User: Which surface of the target does this minibinder cover? The target is the NIF system FeS cluster assembly NifU C-terminal domain-containing protein from Campylobacterota.

Target: MSIPFTDEELKEPIQQIIKNKISPMLAKDGGAIKLLDIIDAKVYIQLQGACIGCASSSTTLEFIVKKEIQTFIHPDIKIINVPIGMENNLKSLDG

Starting binder: PPDDSPEGKRRQAKARRIMIENLGEHEVSEAFLRLHARIFAGYLVAYGEEITRRIIAEFVRALFA

The predicted pose of the binder on its target:
């Protein structure tokens, strides 16, 4: 139902997960990830780097990022991938 | 919300100590420790110490695997 942590409480723990688990995985293929913001327990990330343009689906990478964060924080956390150029339009991406 | 009773705080402190034991030389932020101490304090209530210690050990192992 609701996530028992505020957006502020989530920021550093999610940064820790990104640093320890997600960034190393993406870096193997020249990729990177940036945490843009957390709004109402929705985590806005941006996948970057050479692997984003590969044949691999960005949907697959988004799923992996979601599963790592859910595993180490909370199963109801939502991940929203922000396309390049949409950094000032985060709420328009909210499903 | 966090359990701010004396017993709730004791459980959070215990969970924090168990996490630190398992981290060894690994480092995590203070905010990471605080958030997970609250989570695992709930596990102490639900599962007891023995099971919770095993859960924390696997959690730390998975985090740095």
């Amino acid at each position: 139902m609701s996530i028992p942590f505020t957006d502020e409480e989530l920021k550093e723990p999610i940064q820790q997960i990104i640093k320890n688990k997600i960034s190393p995985m993406l870096a193997k293929d020249g990729g990177a990830i940036k945490l843009l913001d957390i709004i109402d327990a929705k985590v806005y990330i941006q996948l970057q780097g050479a692997c984003i343009g590969c044949a691999s689906s960005s949907t697959t990478l988004e799923f992996i990022v979601k599963k790592e964060i859910q595993t180490f924080i909370h199963p109801d956390i939502k991940i929203i991938n922000v396309p390049i150029g949409m950094e000032n339009n985060l709420k328009s991406l909210d499903g | 919300p966090p359990d701010d009773s004396p017993e709730g705080k004791r459980r959070q402190a215990k969970a924090r100590r168990i996490m630190i034991e398992n981290l060894g030389e690994h480092e995590v932020s203070e905010a990471f420790l605080r958030l997970h101490a609250r989570i695992f304090a709930g596990y102490l209530v639900a599962y007891g110490e023995e099971i919770t210690r095993r859960i924390i050990a696997e959690f730390v192992r998975a985090l740095f695997a």

Advisor: It covers a helical face running from target E9 to K21, along with F72 and the loop residues P4 and F5. The binder uses its second and third helices and the loop before the second. All structures and effects here are computed, not measured.

User: Say whether E25D with L63F raises predicted binding.

Advisor: It does, and this variant becomes the parent sequence. In the binder's third helix, L63 reaches only target F72, whereas F63 also lies against Q16, I17, N20 and K21, with a backbone hydrogen bond to K21. Binder F32 loses target I17. The broader ring probably explains the gain, since loop position 25 makes no lasting contact, but the substitutions aren't tested separately.

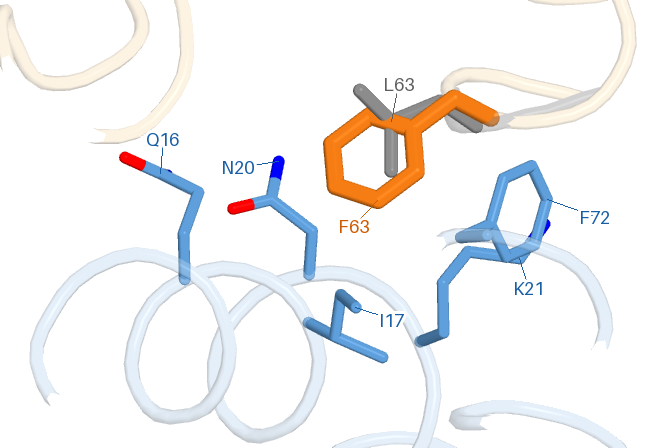
L63F, with the old side chain gray, the new one orange, and target Q16, I17, N20, K21 and F72 blue. The close-ups each come from a single predicted structure, whose polar contacts are dashed; the discussion ignores those that don't recur across predictions.

User: Rate G42A with V45A: helps, hurts, or neutral?

Advisor: Helps, by prediction, and both carry forward. Neither second-helix position steadily touches the target before or after, so contacts don't explain it. Alanine favors helices and may stabilize this one.

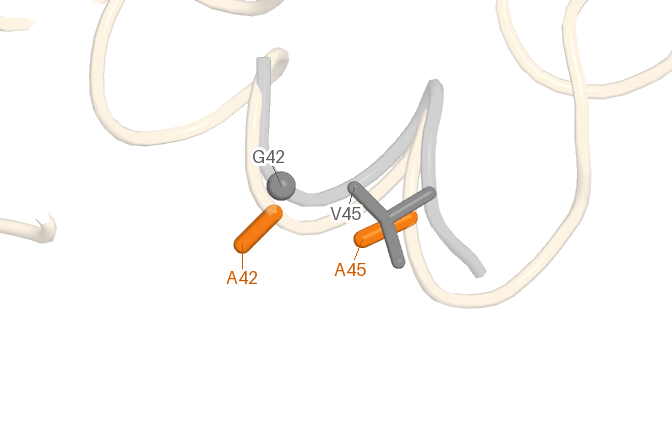
G42A and V45A, with no target residue close enough to draw.

User: Do P1R, L35I, R38K and F63M together compromise recognition of the target?

Advisor: Yes, predicted recognition suffers badly. Binder K38 keeps target F5 but loses arginine's salt bridge to E9 and hydrogen bond to the P4 backbone. Binder I35 loses target L10, M63 loses target K21, and position 1 still only grazes target P4. Lysine's shorter reach may matter, though the blame can't be divided.

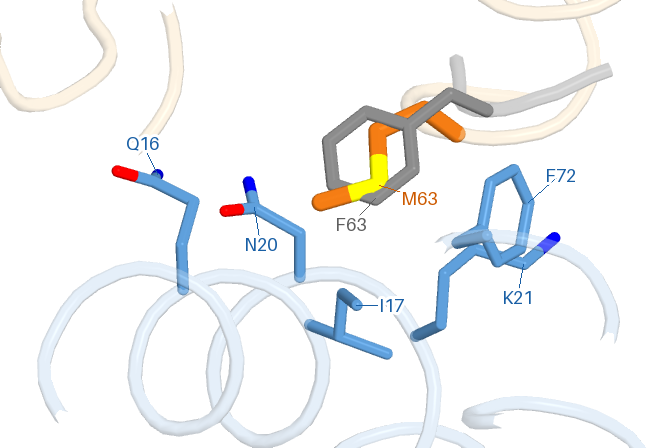
F63M beside target Q16, I17, N20, K21 and F72.

User: Is F32S with R38Y an upgrade over the parent sequence?

Advisor: No, it's a large predicted downgrade, with no reliable placement of the binder. Serine removes the ring that rests on target P13 and Q16, and tyrosine lacks the charge that pairs with target E9. Either loss could be responsible.

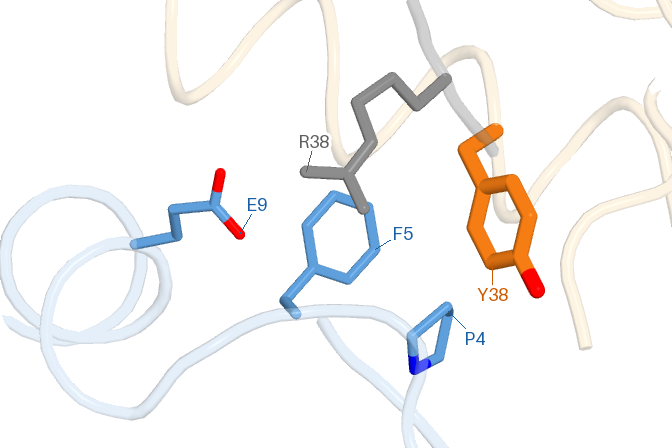
R38Y beside target P4, F5 and E9.

User: Say whether A31F with F59L raises binding.

Advisor: It doesn't; predicted binding falls sharply, and the new contacts are uncertain. Binder A31 sits against target E12 and P13, where a ring may not fit. Leucine at 59 also gives up an aromatic partner for target F72.

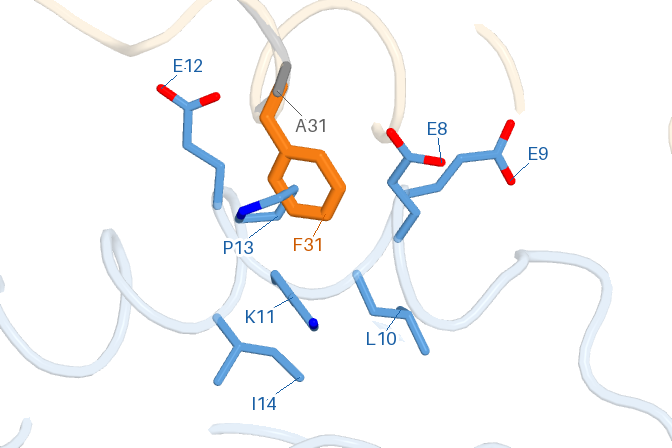
A31F laid onto the parent's pose, with target residues E8 through I14.

User: How does L35V with F64N rate?

Advisor: It hurts predicted binding greatly. Binder L35 touches target F5, L10, P13 and I73, while the shorter valine misses L10 and I73. Position 64 only skims the target with either residue, so lost hydrophobic reach at 35 is the likelier cause.

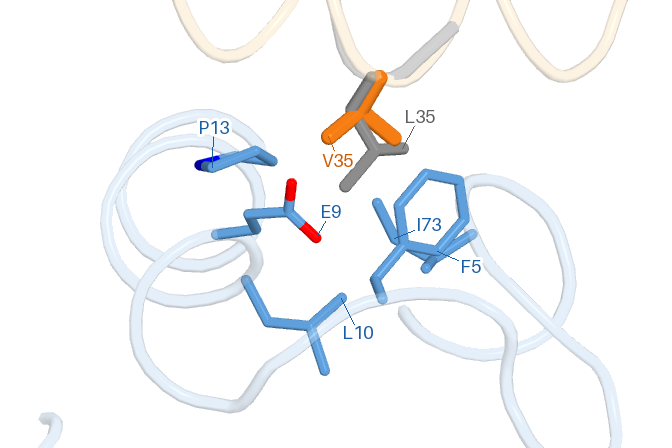
L35V among target F5, E9, L10, P13 and I73.

User: Does combining F32M, L35K, R38N and F63V compromise recognition?

Advisor: Yes, severely in the prediction, which settles on no dependable pose. The variant removes the rings beside target Q16, puts a charge at the hydrophobic patch around target F5, and removes the partner of target E9. Any of these could contribute.

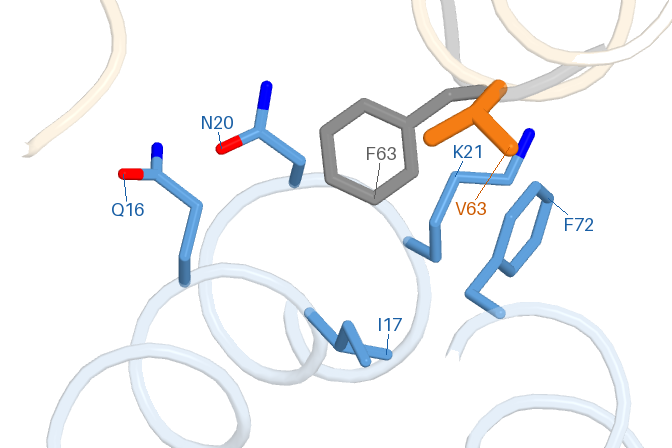
F63V laid onto the parent's pose, with target Q16, I17, N20, K21 and F72.

User: Is P1L with A65S an upgrade?

Advisor: No, it's a sideways move for predicted binding, so the parent sequence stays. Binder L1 settles against target P4, and S65 makes a backbone hydrogen bond with target K21, both replacing glancing contacts. Chain ends are often mobile, which may limit their value.

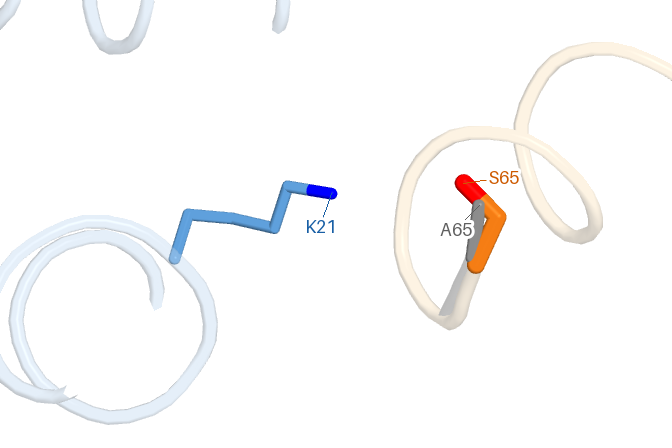
A65S beside target K21.

User: Say whether S29Q with F63L raises binding.

Advisor: It doesn't; computed binding is much lower. Binder position 29 keeps its backbone hydrogen bond to target Q16, but L63 retreats to target F72 alone. Binder F32 regains target I17, while A31 loses target P13. This supports the idea that the ring at 63 matters.

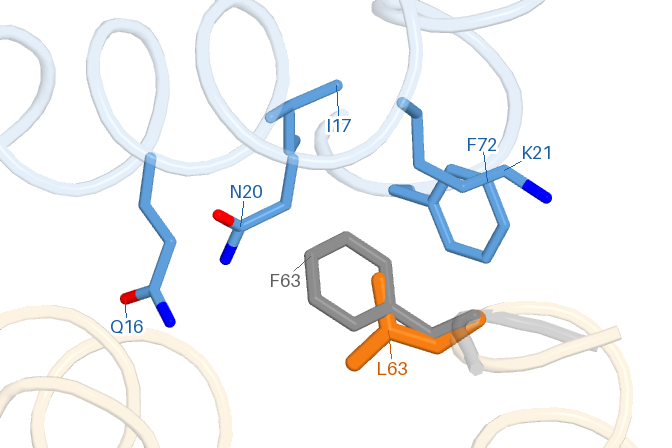
F63L beside target Q16, I17, N20, K21 and F72.

User: Rate Y43K with Y47L: helps, hurts, or neutral?

Advisor: Helps, in the prediction, and both join the parent sequence. These second-helix positions have no persistent target contact with old or new side chains. An effect on the binder's own fold is possible, but the contacts give no explanation.

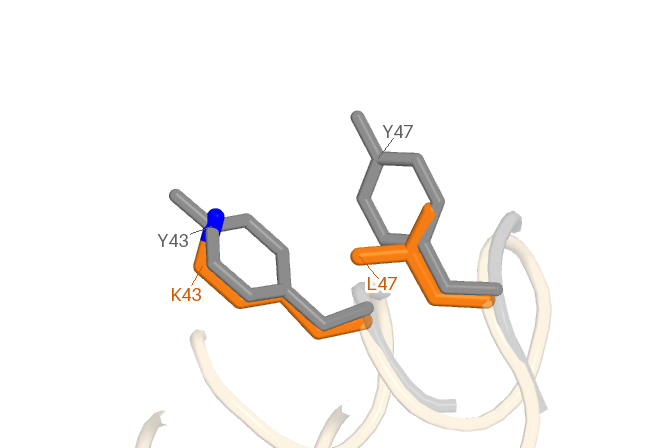
Y43K and Y47L, with no target residue near enough to show.

User: Does E27T with V60I compromise recognition?

Advisor: Yes, modelled recognition is worse. Binder loop position 27 still just brushes target Q16, and third-helix position 60 stays off the interface. Binder S29 even gains contact with target E12, so the cause is unclear.

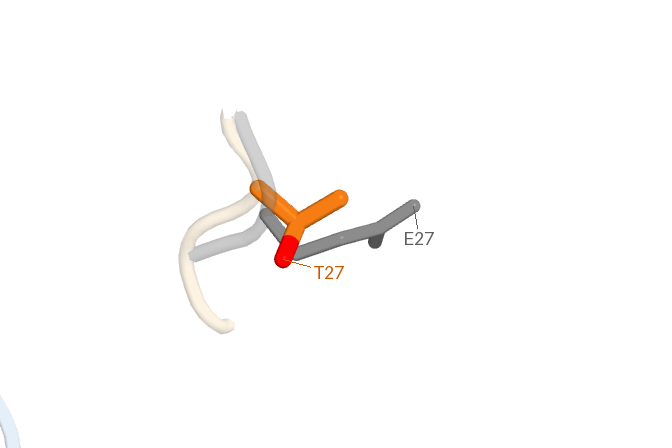
E27T, with no target residue close enough to draw.

User: Is H36V with I39V an upgrade over the parent sequence?

Advisor: No, it's a steep predicted downgrade, and the binder's position becomes uncertain. Valine's side chain can't reproduce the hydrogen bond from binder H36 to the target F72 backbone. At 39 it shortens the side chain meeting target F5. Both could loosen the second helix's hold.

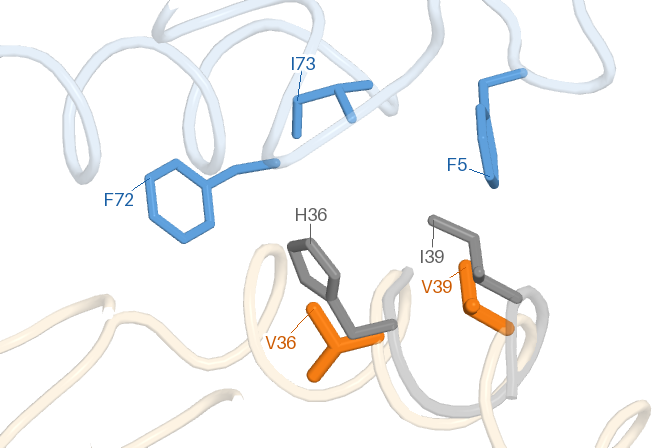
H36V and I39V with target F5, F72 and I73.

User: Say whether V28L with A31L raises binding.

Advisor: It doesn't; expected binding drops a long way. Binder L28 only grazes target Q16, which valine rests against, and L31 keeps target E12 but loses P13. A new hydrogen bond from binder S29 to target E12 doesn't compensate. The larger side chains seem to fit less closely.

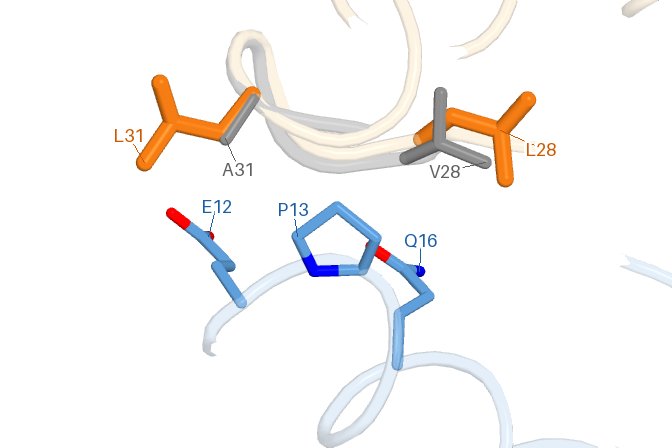
V28L and A31L with target E12, P13 and Q16.

User: How would you rate E27K with F63Q?

Advisor: It hurts heavily in the prediction, leaving no trustworthy pose. Binder E27 is marginal to the interface, so the likelier problem is polar glutamine replacing the ring against target I17 and F72. The charge reversal at 27 could also contribute.

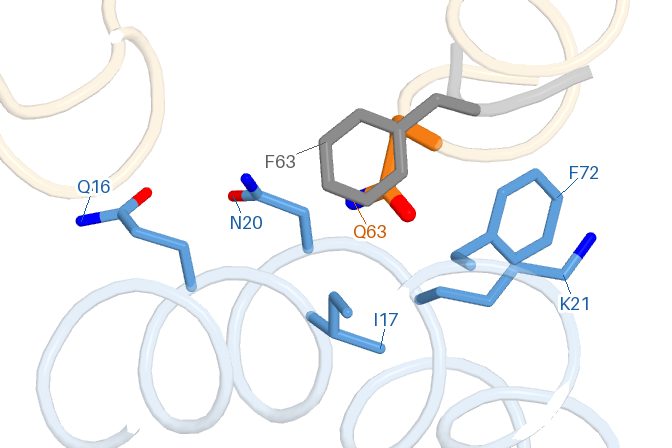
F63Q beside target Q16, I17, N20, K21 and F72.

User: Does V28G with F59Y compromise recognition?

Advisor: Yes, predicted recognition is far poorer, and the complex is unresolved. Glycine removes the side chain touching target Q16 and may slacken the binder's loop. Tyrosine adds a hydroxyl near target F72, where it may lack a partner.

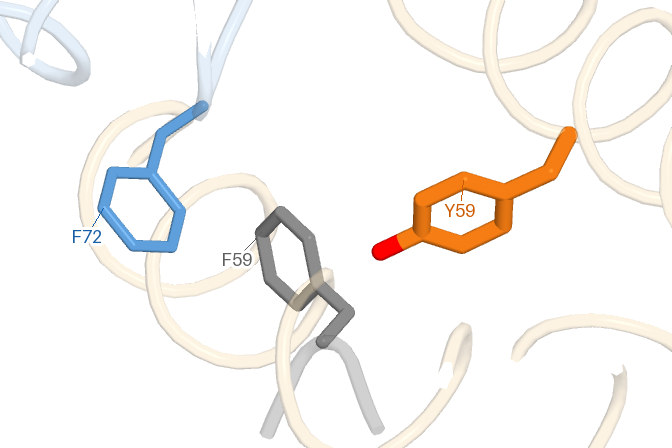
F59Y laid onto the parent's pose, with target F72.

User: Is A31M with H36Y an upgrade?

Advisor: No, it's a major computed downgrade, without a credible bound arrangement. Methionine may crowd target E12 and P13, consistent with the other enlargements of binder A31. Tyrosine probably can't match histidine's hydrogen-bond geometry at the target F72 backbone.

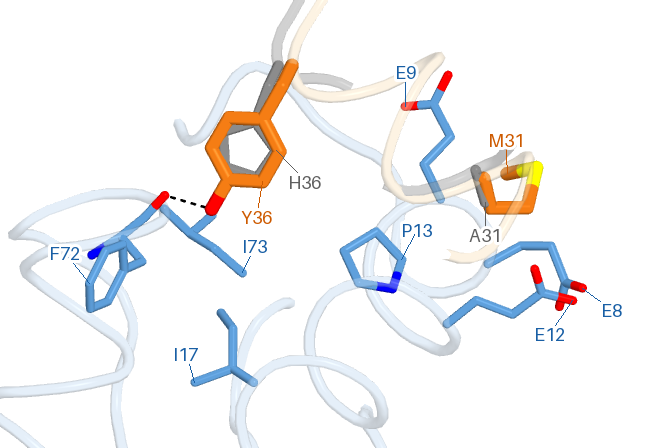
A31M and H36Y with target residues including E12, P13, F72 and I73.

User: Say whether E27N with F32N raises binding.

Advisor: It doesn't; it lowers predicted binding greatly. Both asparagines hydrogen-bond to target Q16, N27 through a backbone interaction, and N32 still touches target P13. However, binder A31 loses target P13 and binder F63 loses target Q16. New polar bonds apparently can't replace the ring's broad surface.

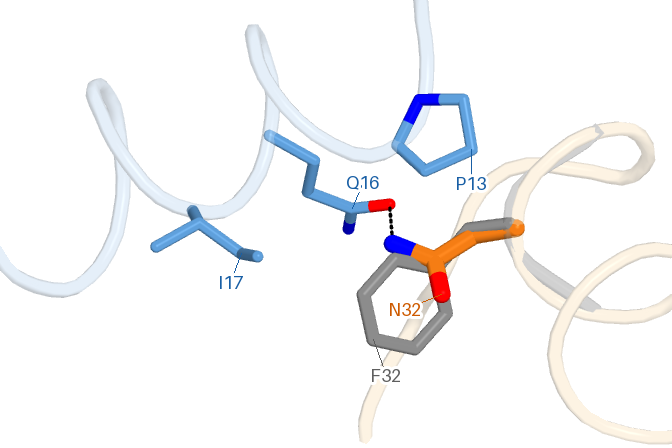
F32N beside target P13, Q16 and I17.

User: Rate L35F with F63L: helps, hurts, or neutral?

Advisor: Hurts, by a wide predicted margin. Binder L35 meets target F5 and P13 in the current parent sequence, and F35 adds L10 and I73. But binder L63 again holds only target F72, A31 loses target P13, and R38 loses its bond to target P4. Since F63L appears in another poor variant, F35's own effect remains unknown.

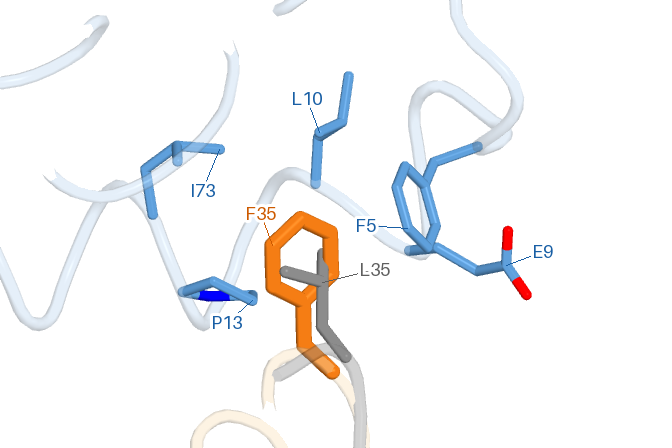
L35F among target F5, E9, L10, P13 and I73.

User: Do D3E, R11L, H26N and F32Y together compromise recognition?

Advisor: No, predicted recognition improves, and all are kept. Binder Y32 preserves the ring and its contacts with target P13 and Q16. Loop positions 3 and 26 and first-helix position 11 make no sustained target contact either way, so the contacts don't reveal which substitution helps.

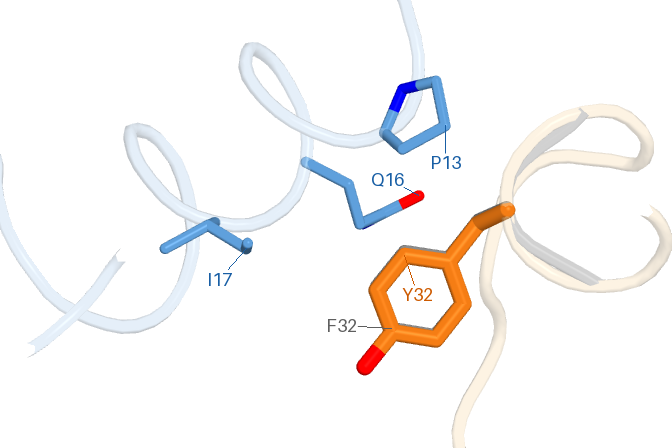
F32Y beside target P13, Q16 and I17.

User: Which design is best overall?

Advisor: That variant, which carries D3E, R11L, E25D, H26N, F32Y, G42A, Y43K, V45A, Y47L and L63F. Its predicted binding is far better than the starting binder's, and its interface is modelled with confidence.

Final binder: PPEDSPEGKRLQAKARRIMIENLGDNEVSEAYLRLHARIFAAKLAALGEEITRRIIAEFVRAFFA

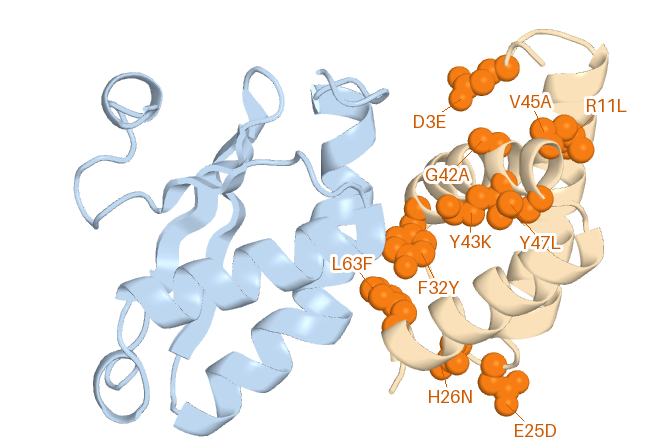
The final complex, with the target pale blue, the binder pale orange, and side chains that differ from the start as orange spheres.

User: What does this target want from a binder?

Advisor: The predictions favor aromatic rings against its helical face: phenylalanine at binder 63, spanning target Q16, I17, N20, K21 and F72, and tyrosine or phenylalanine at binder 32, over target P13 and Q16. They also favor hydrophobic L35 and I39 against target F5, F59 against target F72, and compact V28 and A31 beside target Q16 and P13 respectively.

The favored polar anchors are binder R38, linking target E9 and P4, and binder H36, bonding to the target F72 backbone. Binder S29 and A62 add backbone hydrogen bonds with target Q16 and K21. Substitutions away from the interface, particularly along the second helix, can improve predicted binding too.

Because every variant combines substitutions, these preferences are inferences. The predictions argue against enlarging position 31, shortening 35, replacing H36 or R38, and removing the ring at 32 or 63.